# Side chain by side chain: a minibinder against FliT

The target was the flagellar protein FliT from Oxalobacteraceae.

Target sequence: MTSSDVIALYEHIAGLSSQMLAAARANDWASLSMLEQECAEHSRAVESNPLPPLSGADRMRKIALITQILATDRQITEITEPWMARLAEINQRTAAPQELAAH

Starting minibinder: QSKSSIEAMRQFIMKQLLSLFEEAKKLNPKAKEELLDIIEKLRKEYKKVFGDKSGELERLFKKAKEAVQ

Modelled complex:
């Protein structure tokens, strides 16, 4: 894999992250789930191919793309976190919260 | 499913951040210090997004940073 191929994979992953944010804002959970699976496939492709040493410019581009992905994922998490917390509460209904009731 | 995909992305980003330490090993002392500062900023952003389960982030980054020096 060339450094250009690696950077293109990062750019594709960043693009999928942007689409995931749009899906989350639209409450389109089916598209969000499908896009997350696509993103994971490309992430595994990057991990399965040894990364060549990157030049300074390519390294700065990689850093910029990682920064963009993290910022986008943060916004997605802020949208989805209340929903995930509600699901976790539902799953806990079958267990008595011993510490809360001990008083 | 979505929990598995989030974990895959978390691990992917963790590996990419750790790989920057390997690149730092090859740099002169001034450029190395600058890259290490960038990596520290990215570690903080990672923690905001994914947290630090069981101190994994802190342990791996401390170990990788020591190996660079």
């Amino acid at each position: 894999m060339t450094s250009s191929d690696v950077i293109a994979l990062y750019e594709h992953i960043a693009g999928l992250s942007s689409q995931m944010l749009a899906a989350a804002r639209a409450n389109d959970w089916a598209s969000l789930s499908m896009l997350e699976q696509e993103c994971a496939e490309h992430s595994r492709a990057v991990e399965s191919n040894p990364l060549p040493p990157l030049s300074g410019a390519d390294r700065m581009r990689k850093i910029a793309l990682i920064t963009q992905i993290l910022a986008t994922d943060r916004q997605i998490t802020e949208i989805t976190e209340p929903w995930m917390a509600r699901l976790a509460e539902i799953n806990q209904r079958t267990a008595a919260p011993q510490e809360l009731a001990a008083h | 499913q979505s929990k598995s995909s989030i974990e895959a992305m978390r691990q992917f980003i963790m590996k990419q951040l750790l790989s920057l330490f390997e690149e730092a090993k090859k740099l002169n002392p001034k450029a190395k210090e600058e890259l290490l500062d960038i990596i520290e900023k990215l570690r903080k952003e990672y923690k905001k997004v994914f947290g630090d389960k069981s101190g994994e982030l802190e342990r791996l980054f401390k170990k990788a940073k020591e190996a660079v020096q």

All structures and binding outcomes here were predicted by computer, not measured.

## Helix 1 beside FliT's Lys62 and Ile63

In the Leu20Trp candidate, predicted recognition of FliT was far poorer than in the parent, meaning the best design so far (here, the starting one). Leu20, on the binder's first helix, rested against target residues Lys62 and Ile63. With tryptophan, no reliable bound arrangement emerged. The large indole ring probably needed more room than this spot offered.

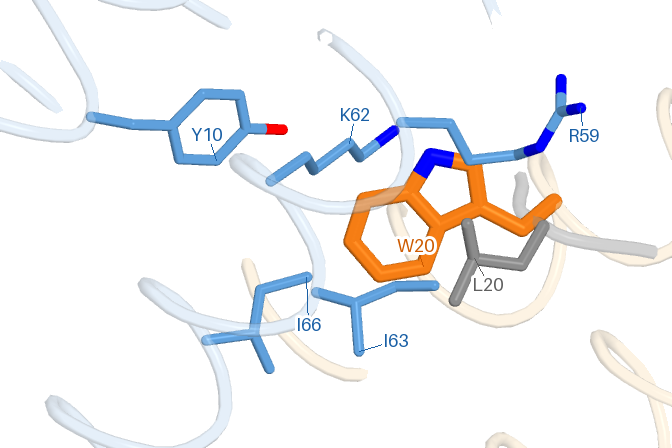
Leu20Trp laid onto the parent's pose near FliT's Lys62, Ile63 and Ile66, with the old side chain gray, the new one orange and target residues blue. Only one of the repeated predictions is pictured each time, with dashes for its possible hydrogen bonds; the text follows the consensus of the predictions, so the two can differ.

## Across the two binder helices

Ile6Ala+Val49Trp seemed to enhance predicted affinity, and this candidate became the parent. On helix 1, Ile6 had only grazed FliT's Glu36, and alanine made no lasting contact. On helix 2, Val49 had touched the target's Leu70, Asp73 and Arg74, whereas tryptophan lay against Arg74 alone, a plausible partner for a broad aromatic ring. Elsewhere, binder residues Gln16 and Leu17 gained contact with FliT's Ile66, and the binder's Phe50 with its Asp73. Since the mutations came together, neither could claim the gain.

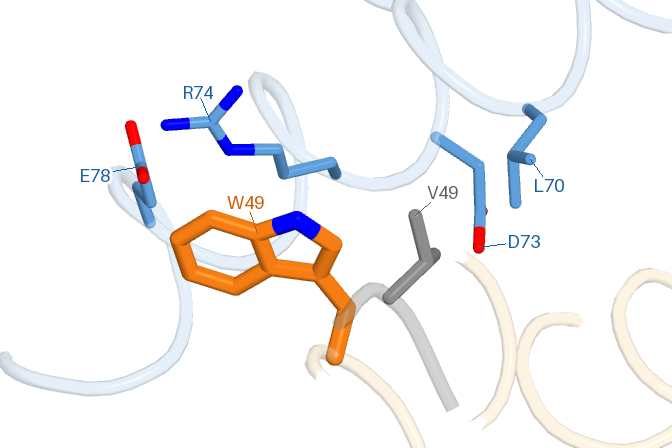
Val49Trp with FliT's Leu70, Asp73, Arg74 and Glu78.

## Along the face of helix 1

With Gln16Ile, the binder was predicted to underperform the parent by a wide margin. Gln16 had hydrogen-bonded to FliT's Tyr10 while nestling against that ring and the target's Ile66. The isoleucine candidate could not be placed with confidence. Isoleucine branches close to the backbone, so it may have lacked the reach and flexibility to fit here.

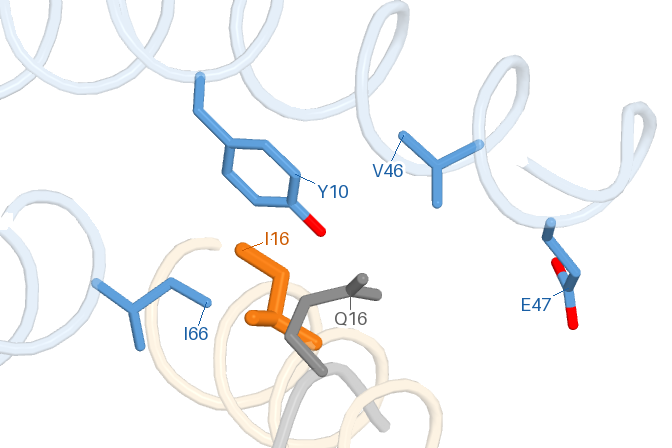
Gln16Ile with FliT's Tyr10, Val46, Glu47 and Ile66.

Met9His yielded a looser binder in the predictions. In the parent, Met9 spanned the target's Cys39 and Asp73, while histidine touched only Asp73. A flexible, nonpolar chain probably suited this gap better than a shorter, more polar ring.

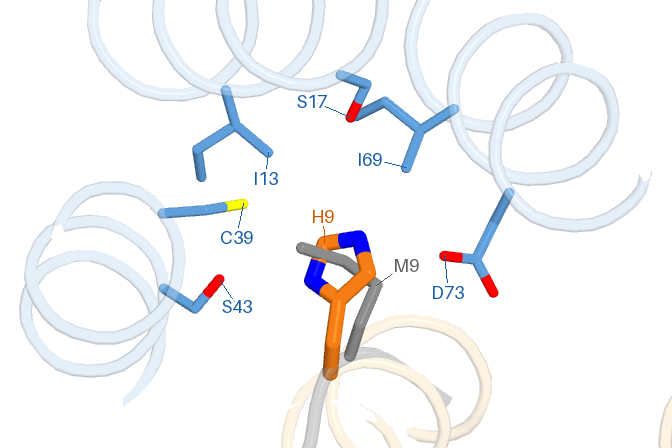
Met9His with FliT's Cys39, Ile69 and Asp73.

Given Phe12His+Ser19Val, the candidate was expected to fall far short of the parent. The binder's Phe12 had sat among FliT's Ile13, Ser43, Val46 and Glu47, and its Ser19 had hydrogen-bonded to the target's Lys62. No convincing complex emerged after the swap. Histidine offers less nonpolar surface than phenylalanine, and valine has no hydroxyl, so either change could have been responsible.

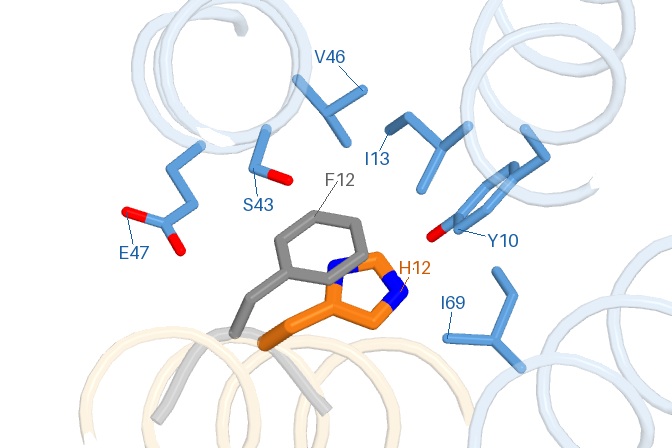
Phe12His laid onto the parent's pose among FliT's Ile13, Ser43, Val46 and Glu47.

Leu20Trp, now on the parent carrying Ala6 and Trp49, was flagged for a large predicted affinity loss. Again, leucine's fit against FliT's Lys62 and Ile63 gave way to an uncertain placement of the whole binder. The changes elsewhere had apparently made no room for the ring.

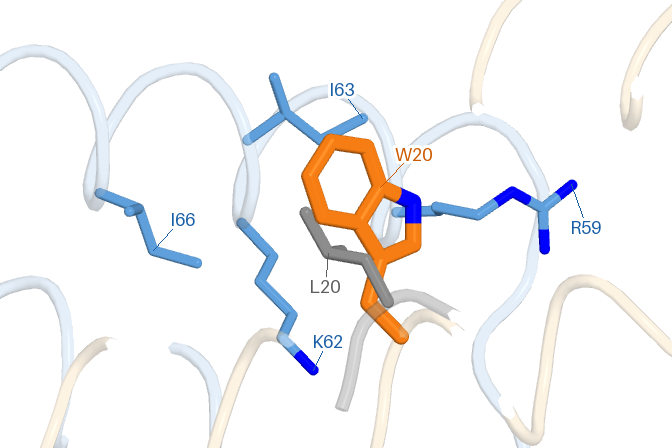
Leu20Trp laid onto the parent's pose beside FliT's Arg59, Lys62, Ile63 and Ile66.

## Polar partners: FliT's Asp73, Arg59 and Tyr10

In the Phe50Tyr candidate, computed recognition improved over the parent, and the mutation was carried forward. Phe50, on helix 2, had leaned on the target's Leu70 and Asp73. Tyrosine kept the Leu70 contact and formed a hydrogen bond to Asp73. The added hydroxyl likely helped by giving that carboxylate a partner while the ring still covered the leucine.

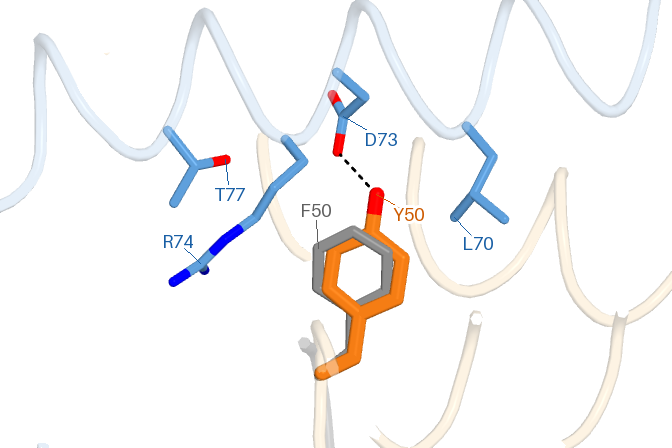
Phe50Tyr with FliT's Leu70, Asp73, Arg74 and Thr77.

Glu23Phe+Tyr46Phe seemed to diminish predicted affinity sharply. On helix 1, Glu23 had formed salt bridges with FliT's Arg59 and Lys62 and touched its Leu54. On helix 2, Tyr46 had only brushed the target's Leu70. The double mutant had no dependable binding position. Removing a negative charge beside two positive ones was the likelier cause, though neither mutation was tried alone.

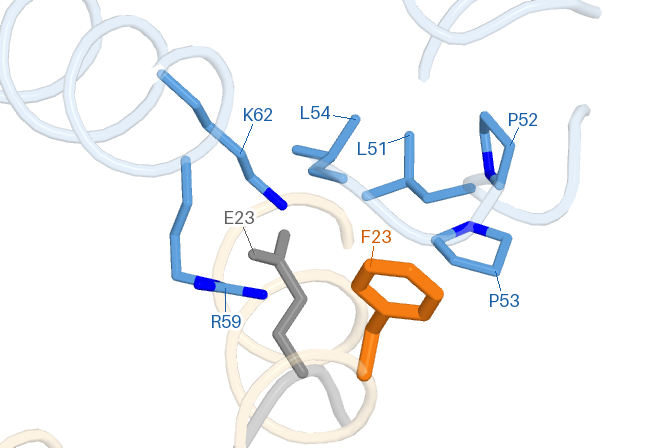
Glu23Phe laid onto the parent's pose near FliT's Leu54, Arg59 and Lys62.

With Gln16Met, the binder was predicted to perform about like the parent, which stayed in place. Methionine gave up the hydrogen bond to FliT's Tyr10 but still lay against Tyr10 and Ile66. The binder's Ser4 gained hydrogen bonding to target Arg44, and its Ala8 met target Ala40. Meanwhile, binder Met9 lost touch with target Asp73, and FliT's Glu47 lost its packing with binder Phe12 and its salt bridge with binder Lys15. Set beside the isoleucine result, this suggested that a long, flexible shape mattered more than the hydrogen bond, although the shifts elsewhere may have compensated.

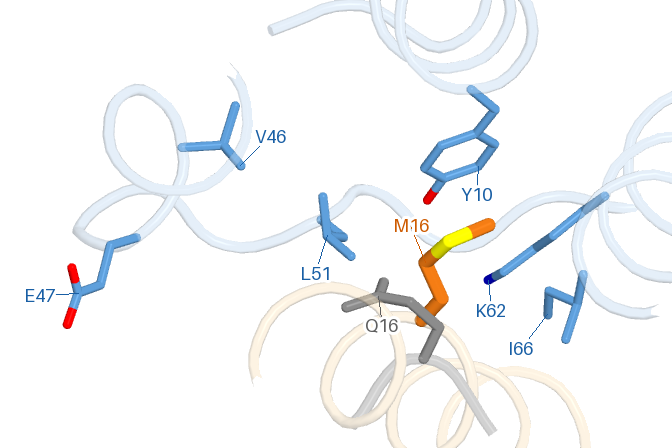
Gln16Met with FliT's Tyr10, Glu47 and Ile66.

## Helix 2 along FliT's Thr67 to Arg74

Leu42Pro yielded a far looser binder in the predictions. Leu42 had pressed against FliT's Thr67, while proline only skimmed Thr67 and Leu70. Binder residues Met9, Ile38 and Ile39 picked up contacts, but Leu17 lost the target's Ile66, and Ser19 lost its hydrogen bond to the target's Lys62. Proline lacks the backbone hydrogen that a helix relies on, so it may have distorted helix 2 as well as removing packing.

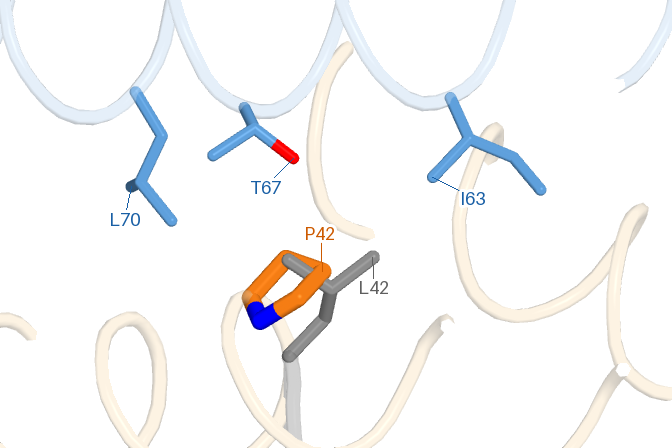
Leu42Pro with FliT's Ile63, Thr67 and Leu70.

Given Trp49Val, the candidate was expected to roughly equal the parent, and Trp49 was retained. The restored valine touched FliT's Leu70 and Asp73 as well as Arg74, and the binder's Met9 traded target Asp73 for Cys39. Either hydrophobic residue appeared to serve. This hinted that Ile6Ala had contributed to the earlier gain, but Tyr50 had since arrived next door and blurred the comparison.

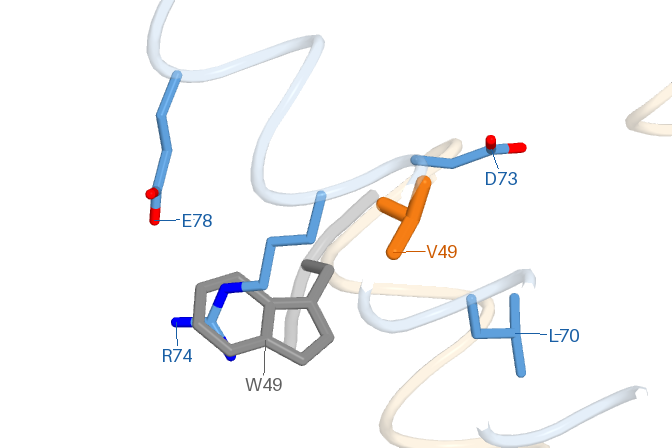
Trp49Val with FliT's Leu70, Asp73 and Arg74.

## Around FliT's charged side chains

Ser19Ala was flagged for a large drop in predicted affinity. On helix 1, serine's hydroxyl had hydrogen-bonded to FliT's Lys62. Alanine held no steady contact, and the binder's Leu17 also lost touch with target Ile66. Because alanine is small and favors helices, crowding or poor folding seemed unlikely, which pointed to the missing hydrogen bond.

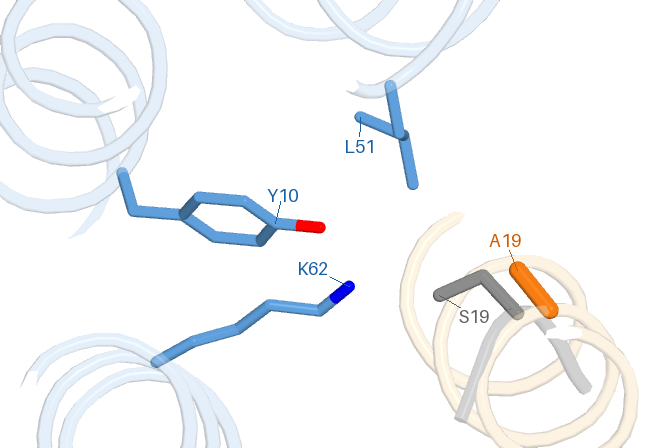
Ser19Ala with FliT's Tyr10, Leu51 and Lys62.

In the Glu45Phe candidate, modelled recognition was far poorer than in the parent. Glu45, on helix 2, had rested on FliT's Leu70. A nonpolar ring might look like a natural partner for leucine, yet the candidate found no trustworthy position on the target. The contacts did not explain why.

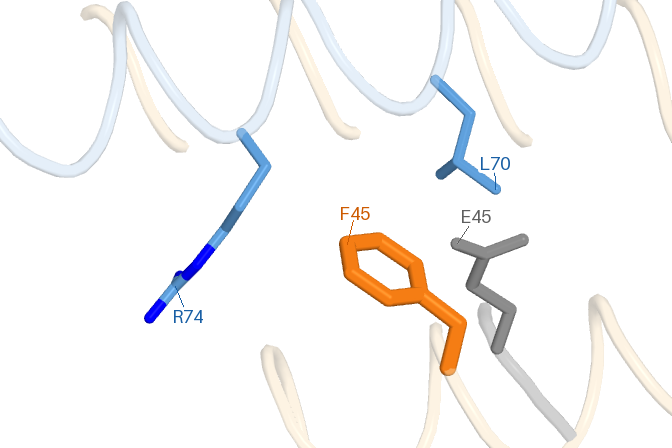
Glu45Phe laid onto the parent's pose beside FliT's Leu70 and Arg74.

Trp49Lys seemed to diminish computed affinity greatly. Tryptophan had lain against FliT's Arg74, and with lysine the complex could not be modelled confidently. As the much smaller valine had been tolerated, lost bulk was a poor explanation. Repulsion between lysine and the target's arginine fitted all three residues better.

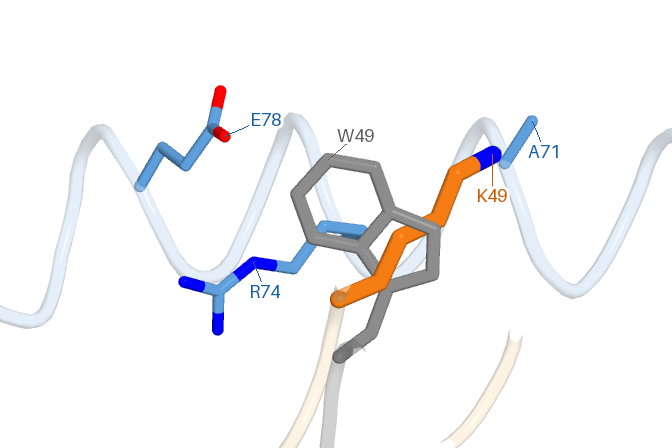
Trp49Lys laid onto the parent's pose near FliT's Ala71, Arg74 and Glu78.

With Gln16Arg+Glu23Lys, the binder was predicted to underperform the parent severely. It also sat differently on FliT. Gln16 had contacted target Tyr10 and Ile66, but arginine instead formed salt bridges with target Glu36 and Asp73, hydrogen-bonded to Asp73's backbone and touched Ile76. Glu23 had paired with FliT's Arg59 and Lys62, whereas lysine paired with its Asp73. The added positive charge may have steered helix 1 from a basic patch toward an acidic one, where new salt bridges did not make up for the old fit.

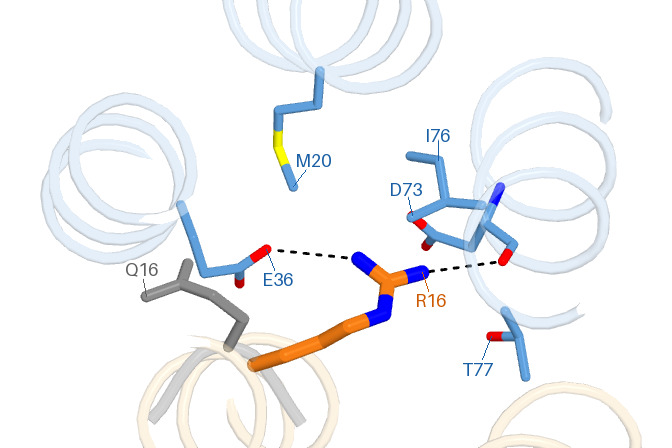
Gln16Arg, with the parent laid onto the new pose, near FliT's Glu36, Asp73 and Ile76.

## The nonpolar patch at FliT's Ile66, Ile69 and Leu70

Ile13His yielded a far looser binder in the predictions. The binder's Ile13, on helix 1, had been tucked against target Ile69 and Leu70, and the histidine candidate had no well-defined bound position. Burying a polar ring against those hydrocarbon side chains was probably costly.

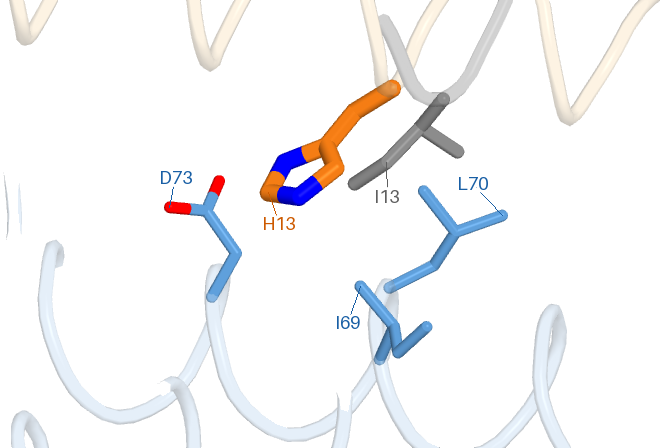
Ile13His with FliT's Ile69, Leu70 and Asp73.

Given Leu17Ile, the candidate was expected to far surpass the parent in binding FliT, and it became the new parent. Leu17, on helix 1, had packed against target Ile66, while isoleucine made only glancing contact with it, so the contacts did not account for the gain. Moving the side chain's branch may have improved packing within the binder, but that remained a guess.

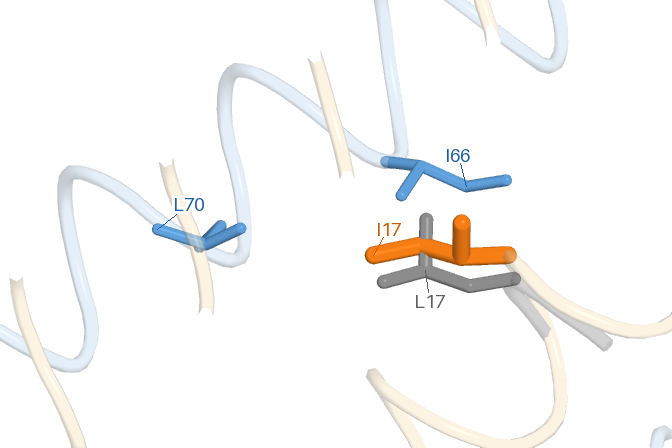
Leu17Ile with FliT's Ile66 and Leu70.

Ile13Leu+Ile17Met was flagged for a steep loss of predicted affinity. At binder position 13, leucine kept contact with FliT's Ile69 and Leu70 but lost the one isoleucine made with Asp73. At 17, methionine grazed target Ile66 much as isoleucine had. Binder residues Met9 and Lys15 gained packing against target Ile69 and Glu47, respectively. Both replacements were nonpolar, suggesting that exact shape mattered, though their effects could not be separated.

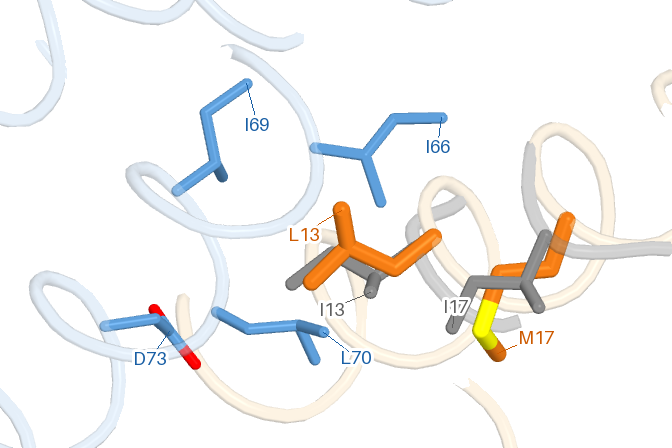
Ile13Leu+Ile17Met with FliT's Ile66, Ile69, Leu70 and Asp73.

## The whole interface

The best design carried Ile6Ala+Leu17Ile+Val49Trp+Phe50Tyr. It ranked far above the start in predicted binding, with a confidently modelled interface.

Final sequence: QSKSSAEAMRQFIMKQILSLFEEAKKLNPKAKEELLDIIEKLRKEYKKWYGDKSGELERLFKKAKEAVQ

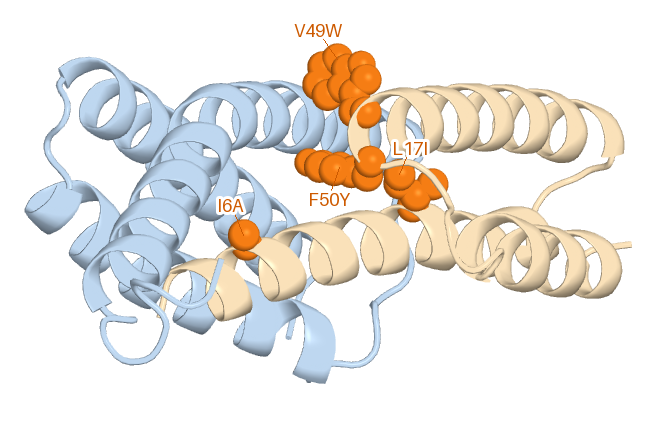
The final complex, with FliT pale blue, the binder pale orange and side chains that differ from the start as orange spheres.

The predictions favored a closely fitted nonpolar core with specific polar partners around it. On binder helix 1, that meant Met9, aromatic Phe12, Ile13 against FliT's Ile69 and Leu70, isoleucine at 17, and Leu20 against FliT's Lys62 and Ile63. Position 16 suited a long, flexible glutamine or methionine beside target Tyr10. Ser19 supplied a hydroxyl for target Lys62, and Glu23 a negative charge for both that lysine and Arg59.

On helix 2, they favored Leu42 against FliT's Thr67, Glu45 beside its Leu70, tryptophan or valine at 49 beside its Arg74, and Tyr50 to hydrogen-bond with its Asp73.

They disfavored bulky rings at binder positions 20 and 45, histidine at 9 or 13, isoleucine at 16, loss of the hydroxyl at 19, proline at 42, and positive charge facing FliT's basic side chains.